Reshaping a minibinder against a Methanococcus voltae protein

The target is a putative nucleotide binding protein from Methanococcus voltae, or possibly one domain of it: MQKTRKNYRREFEDYAYVLDFLPYGRCEDTRPDYKKKGLVQAFGEKNFVLMELELKDDVDIDLAEKLYIGKHNREKVSHVLKMIKYEELSRTSKLELVHVIKESIFNQENRFIDFLNTCDAISPRLHSLQILPSVGKTAMWKILEEREKKPFENFADFEKRVHKHNIVDVVAQRIEEELKETQKHYLFIKWKNNTSKK

The starting design is a 90-residue minibinder: MSSADALGPDSPEGKALDRRFIRELFVLTAEAAEEHQRRHGSLSDERFRRYQRLRRRYKARYRRLRREGMAPEEAFARLEPQFRRALAEA

Structure prediction before any mutation:
Amino acid sequence: MQKTRKNYRREFEDYAYVLDFLPYGRCEDTRPDYKKKGLVQAFGEKNFVLMELELKDDVDIDLAEKLYIGKHNREKVSHVLKMIKYEELSRTSKLELVHVIKESIFNQENRFIDFLNTCDAISPRLHSLQILPSVGKTAMWKILEEREKKPFENFADFEKRVHKHNIVDVVAQRIEEELKETQKHYLFIKWKNNTSKK
Amino acid sequence: MSSADALGPDSPEGKALDRRFIRELFVLTAEAAEEHQRRHGSLSDERFRRYQRLRRRYKARYRRLRREGMAPEEAFARLEPQFRRALAEA
């Protein structure tokens, strides 16, 4: 029987989404150009970890492309180089970040619908839903009322029943905020809730 | 001197320039998306996808010109104004 160790490892991602391609690496890399390998800035699908990846030779990539970065048989990525902070993102990566996050959310619709159906109060006076941008008490109560009638099936069902358009934008905006700035409560980037001492 | 052979699509120097100019397509696309967002207060998912389709189309056009023997700088210079117009009209 394997001992269960709940150790939240933020750098262990199986998939990452492309934010930018830096063909000559970072500007502080002083190696000759012919030795420099192209870098991809990306964010992880599971834990939203920002990272830099080294590509295999002669591979082609696109913005928001989902790359396998797990242990075995990587098609396009030779190395996961390091985790990075938001401030280390290129200008292009920062401009594209929220849009690539939206693409990731669309690819993981069931995960985020499950969040909307099951998220709880954080305290007696604060519900997780209220932390979402532009979701106040009125919107929160509507969401809670509708999900008790019937769990939301998908984003279209949520938007129709709650009369709140752009839920993917709202979730994406919050994830970006959690990447950019320290938060009192992390809804999506949960490993940041446990960064002290571990 | 035409540098097409020295900078051919299979040479290391040609490949390095190709990667640079393909990245410029990322940059131009991101800038168009941000400008639209600034002007109109939002960027719809459909418009974002239109920008990405355009970028992929122009990447393919760049690679085609390169396979036909055009130098990297010349290929990008030919396509950049067309791409900027296409992004503005998207």
């Amino acid at each position: 029987m394997q001992k269960t160790r709940k150790n939240y490892r933020r750098e262990f991602e199986d998939y990452a989404y492309v934010l930018d391609f830096l063909p000559y690496g970072r500007c502080e890399d002083t190696r000759p150009d012919y030795k420099k390998k192209g870098l991809v800035q990306a964010f992880g699908e599971k834990n939203f970890v920002l990272m830099e990846l080294e590509l295999k030779d002669d591979v082609d990539i696109d913005l928001a492309e989902k790359l396998y970065i797990g242990k075995h048989n990587r098609e396009k990525v030779s190395h996961v180089l390091k985790m990075i902070k938001y401030e280390e993102l290129s200008r292009t990566s920062k401009l594209e970040l929220v849009h690539v996050i939206k693409e990731s959310i669309f690819n993981q619709e069931n995960r985020f619908i499950d969040f909307l159906n099951t998220c709880d109060a954080i305290s007696p006076r604060l519900h997780s839903l209220q932390i979402l941008p532009s979701v106040g008490k009125t919107a929160m109560w509507k969401i809670l009322e509708e999900r008790e009638k019937k769990p939301f099936e998908n984003f279209a069902d949520f938007e129709k029943r709650v009369h709140k358009h752009n839920i993917v934008d709202v979730v994406a905006q919050r994830i970006e905020e959690e990447l950019k700035e320290t938060q009192k409560h992390y809804l999506f980037i949960k490993w940041k809730n446990n960064t002290s001492k571990k | 001197m035409s540098s097409a052979d020295a900078l051919g699509p299979d040479s290391p120097e040609g490949k390095a320039l190709d990667r640079r100019f393909i990245r410029e397509l990322f940059v131009l696309t991101a800038e168009a998306a941000e400008e639209h967002q600034r002007r109109h207060g939002s960027l719809s998912d459909e418009r974002f996808r239109r920008y990405q389709r355009l970028r992929r189309r122009y990447k393919a056009r760049y690679r085609r010109l390169r396979r036909e023997g055009m130098a990297p700088e010349e290929a990008f210079a030919r396509l950049e104004p067309q791409f900027r117009r296409a992004l503005a009209e998207a």

The site on the target combines a strand and adjoining loop (Val18 to Tyr24), an acidic loop (Asp58, Asp60 and Asp62, beside Ile61 and Leu63), and a helical face running from Arg91 to Lys102. The binder meets it mainly with its first two helices. All structures and binding changes here are computational predictions, not experimental observations.

The first trial combines R20M, A30W and F48L, and the model suggests that they leave affinity far lower than at the start. Originally, binder Arg20 rests against target Tyr24, Ala30 against Leu95 and Glu96, and Phe48 against His99. Tryptophan may be too bulky for the alanine's place, but the variant cannot be placed reliably, and no single change can be blamed.

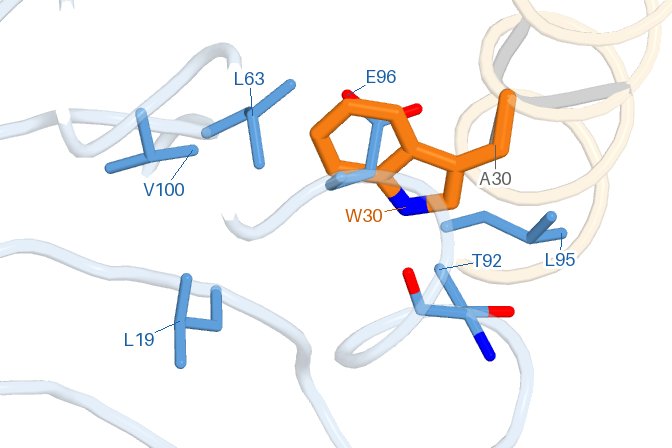
A30W laid onto the earlier pose near target Leu95 and Glu96, with the old side chain gray, the new one orange and target residues blue. These views use one predicted model apiece and draw its polar contacts as dashes; a bond that most other predictions lack is treated as absent in the text.

With R55K alone, predicted binding goes down. Arg55, on the binder's second helix, forms a salt bridge with target Asp62, and the lysine variant has no dependable pose. Since the charge is preserved, arginine's reach and branched hydrogen-bonding group probably matter.

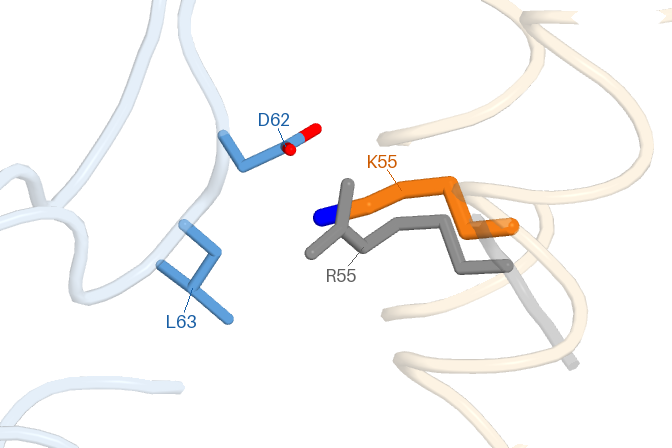
R55K beside target Asp62 and Leu63.

For the Q52F, R55D and K59N variant, computed affinity falls sharply. Binder Gln52 touches target Leu63, while Arg55 and Lys59 pair with the acidic loop. The new pose is uncertain, but removing positive charges and facing Asp62 with another carboxylate is a plausible cause.

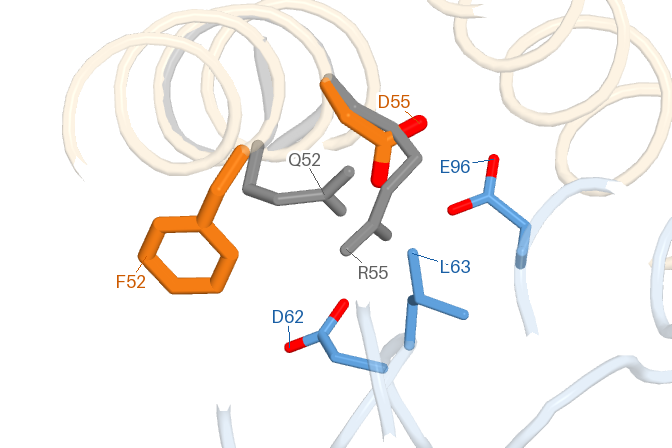
Q52F and R55D laid onto the earlier pose near target Asp62, Leu63 and Glu96.

Assessed next, R19Y is predicted to underperform the current lead, still the starting design, by a wide margin. Binder Arg19 lies against target Phe21. A rigid ring may fit poorly where a flexible, charged chain sat, though without a trustworthy pose that remains a guess.

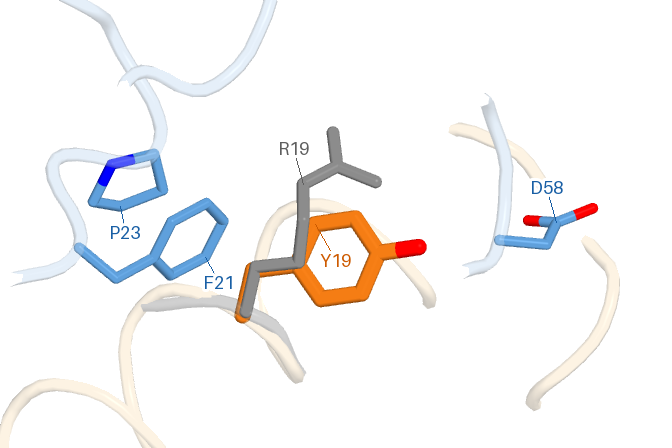
R19Y laid onto the earlier pose near target Phe21, Pro23 and Asp58.

Incorporating R20K and R63Y is expected to leave affinity about the same. Binder Lys20 keeps arginine's contact with target Tyr24, while Tyr63 gives up the salt bridge to Asp60. That bridge looks dispensable, at least in this pairing, but neither change is kept.

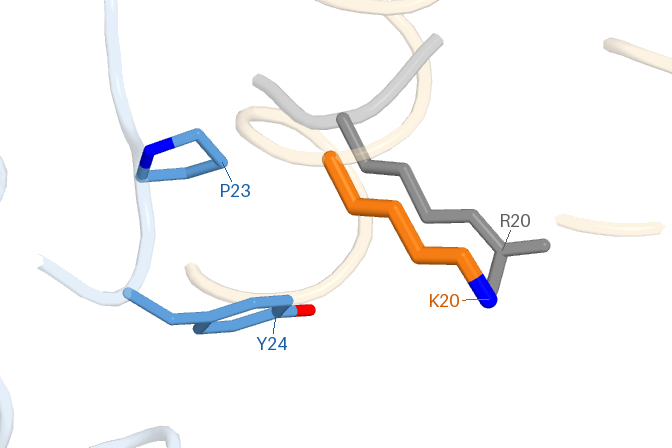
R20K beside target Pro23 and Tyr24.

The binder bearing T29N, D45I and R56D underperforms the current lead in the model. Its Thr29 and Arg56 only grazed target Glu96 and Asp62, and Asp45 lay against Phe106, near the like-charged Asp169. No reliable pose emerges. Any relief from removing that repulsion may be outweighed by a new one between Asp56 and the acidic loop.

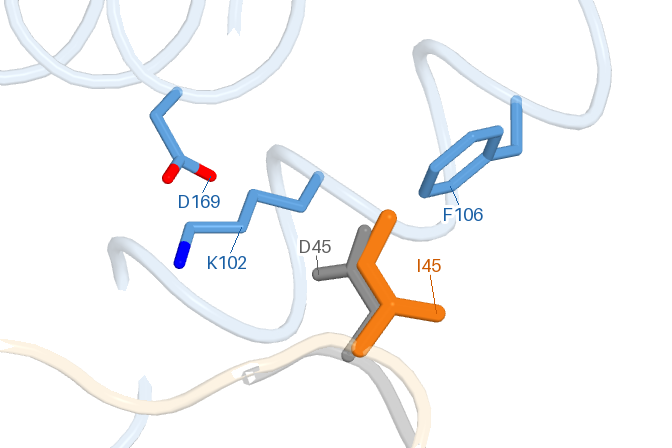
D45I laid onto the earlier pose near target Lys102, Phe106 and Asp169.

The model suggests that F48L with R55K leaves affinity much lower. The changes affect the binder's contacts with target His99 and Asp62, and the pose is again unresolved. Because the drop exceeds that of R55K alone, leucine seems a poor substitute for the ring at position 48.

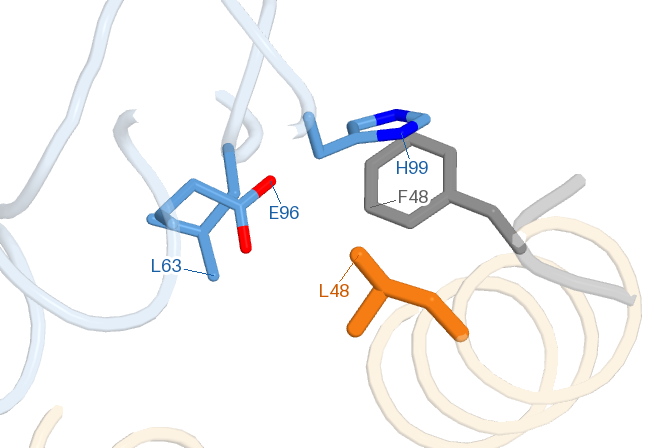
F48L near target Leu63, Glu96 and His99.

With F26W and E31D, predicted binding goes up, and this becomes the current lead. On the binder's first helix, Phe26 touched target Asp62 and Leu63. Tryptophan also reaches Val18, Asp20, Phe21 and Ile61, spanning strand and loop. Asp31 keeps the salt bridge to target Arg91, while binder Ala30 stops nestling against Leu95 and Glu96, and Arg23 against Phe21. The broader ring is a tempting explanation, but the changes are not tested separately.

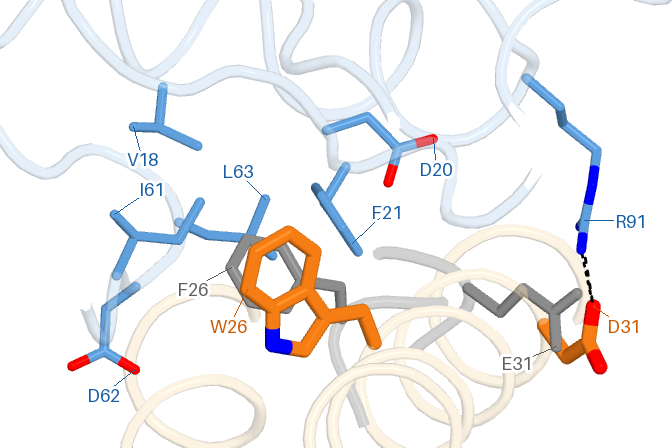
F26W and E31D with target Val18, Phe21, Ile61, Leu63 and Arg91.

For the K15R and R56K variant, computed affinity stays level, so the lead stands. Binder Arg15 pairs with target Asp58 as lysine did. Lys56 loses the bridge to Asp62 that Arg56 makes in the current lead, apparently at little cost.

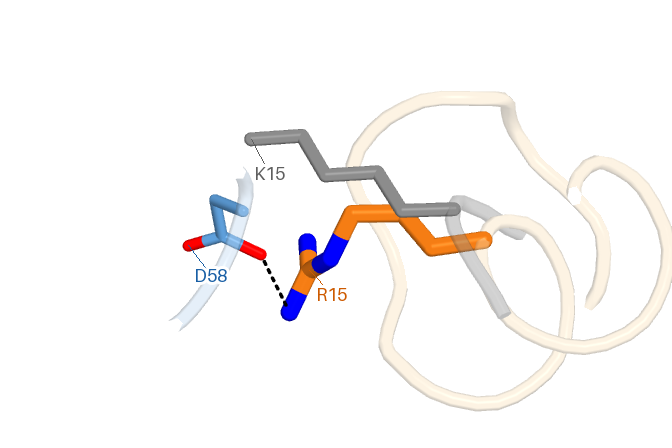
K15R beside target Asp58.

Assessed alone, W26H is predicted to perform like the current lead. Histidine retains only target Leu63 among tryptophan's partners, while contacts appear elsewhere, including binder Ala33 and Phe48 with target Leu95. These may compensate, so tryptophan's broad footprint does not look essential, although Trp26 stays.

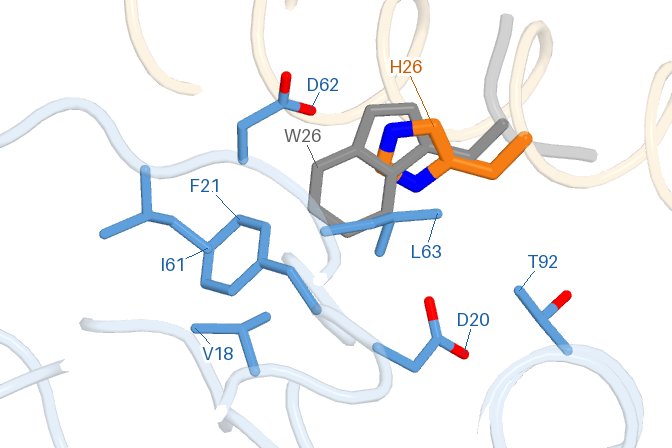
W26H among target Val18, Phe21, Ile61 and Leu63.

Incorporating K15R, R23K and Q82E is expected to boost affinity, and all three carry forward. Binder Arg15 still pairs with target Asp58. Lys23 preserves the salt bridge to Asp20, the hydrogen bond to the Phe21 backbone and the contact with Pro23, and also leans on Phe21. Glu82, on the third helix, has no lasting target contact, and Arg56 loses its bridge to Asp62. These small shifts do not clearly explain the gain.

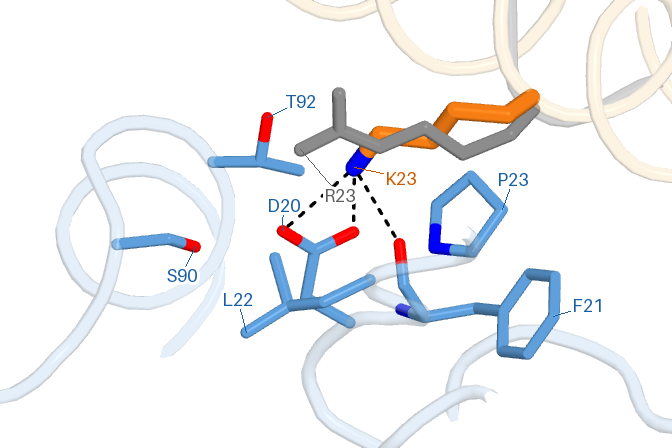
R23K beside target Asp20, Phe21 and Pro23.

The binder bearing E34V performs like the current lead in the model and is not kept. Valine trades a salt bridge with target Arg91 for nonpolar contact with Leu95, while binder Asp45 reaches Lys102 and Arg56 re-engages the acidic loop. The exchange appears roughly even.

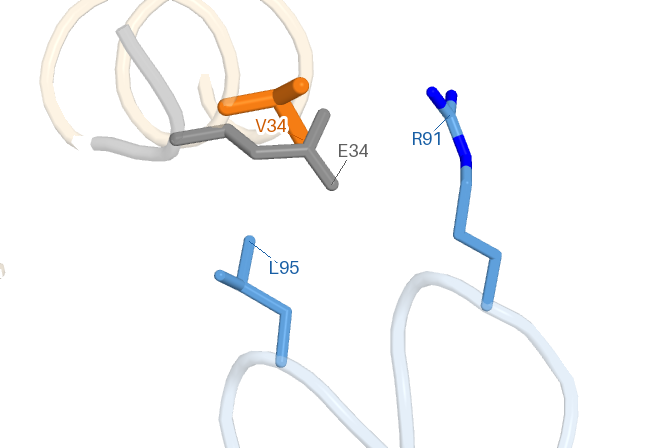
E34V beside target Arg91 and Leu95.

The model suggests that F48Y leaves affinity higher, making this the current lead. The binder's ring still sits against target Glu96 and His99, and its new hydroxyl allows a hydrogen bond to Glu96. With nothing else changed, that bond is the likely source of the gain.

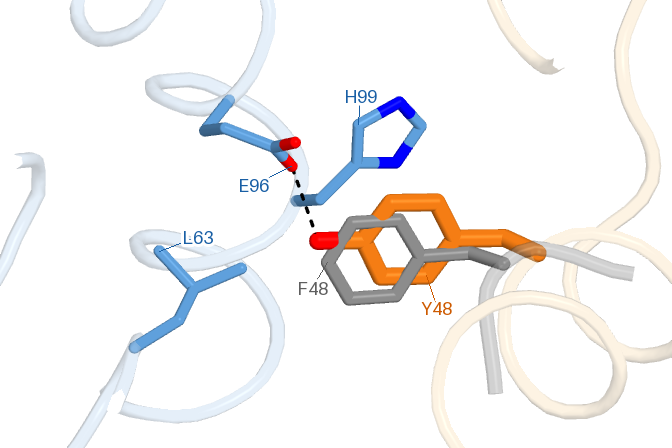
F48Y near target Leu63, Glu96 and His99.

With R56K, R57E and A71L, predicted binding stays put, and so does the lead. Binder residue 56 only brushes target Asp62 as either arginine or lysine, and positions 57 and 71 make no persistent contact, which fits the lack of effect.

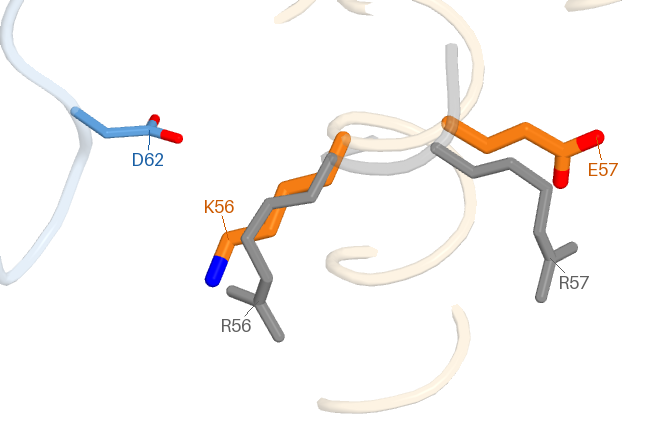
R56K and R57E near target Asp62.

For the K23F, L43T and Y48F variant, computed affinity falls steeply. Binder Phe23 lies along target Phe21, Leu22 and Pro23, but cannot make the salt bridge to Asp20 and loses the backbone hydrogen bond. Phe48 forfeits the bond to Glu96, while residue 43 remains at the fringe of His99. Reversing F48Y presumably accounts for part of the drop, and the polar contacts lost at 23 may add to it.

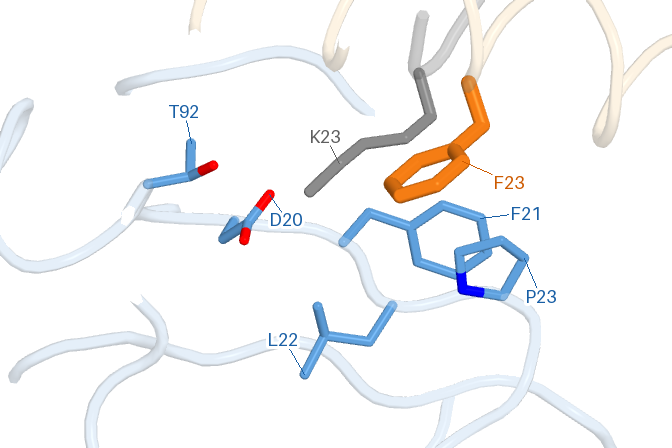
K23F beside target Asp20, Phe21, Leu22 and Pro23.

Assessed alone, D5P is predicted to perform like the current lead and is not kept. This loop position near the binder's N-terminus has no stable contact with the target as either residue.

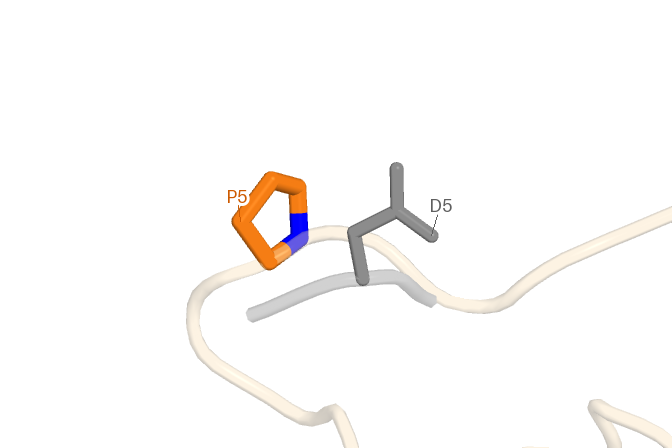
D5P, with no target residue close enough to be drawn.

The best design overall is therefore the lead established by F48Y, carrying K15R, R23K, F26W, E31D, F48Y and Q82E. It is predicted to bind far better than the start, with a confidently modelled interface.

Its sequence is: MSSADALGPDSPEGRALDRRFIKELWVLTADAAEEHQRRHGSLSDERYRRYQRLRRRYKARYRRLRREGMAPEEAFARLEPEFRRALAEA

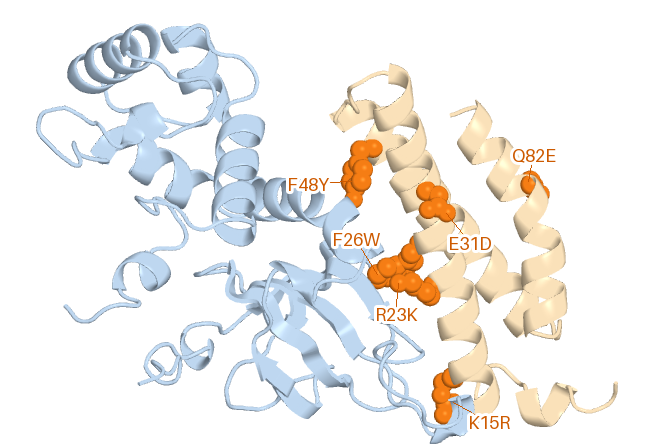
The final complex, with the target pale blue, the binder pale orange and side chains that differ from the start as orange spheres.

The predictions favor a binder that lines the target's aspartates with positive side chains: lysine or arginine at 15 for Asp58, Lys23 for Asp20, and Arg55 and Lys59 for the acidic loop. Position 55 prefers arginine to lysine, and Arg19 beside target Phe21 is better left than turned into tyrosine. At binder position 48 they favor tyrosine, with a ring for target His99 and a hydroxyl for Glu96. Trp26 between strand and loop and Asp31 opposite target Arg91 are favored together, although histidine serves about as well at 26. Binder positions 34, 56 and 63 look more forgiving.

The predictions argue against leucine at 48 and, less certainly because the evidence comes from combined changes, against acidic residues facing the acidic loop, a bulky residue at 30, or trading the polar contacts at 23 for a hydrophobic ring.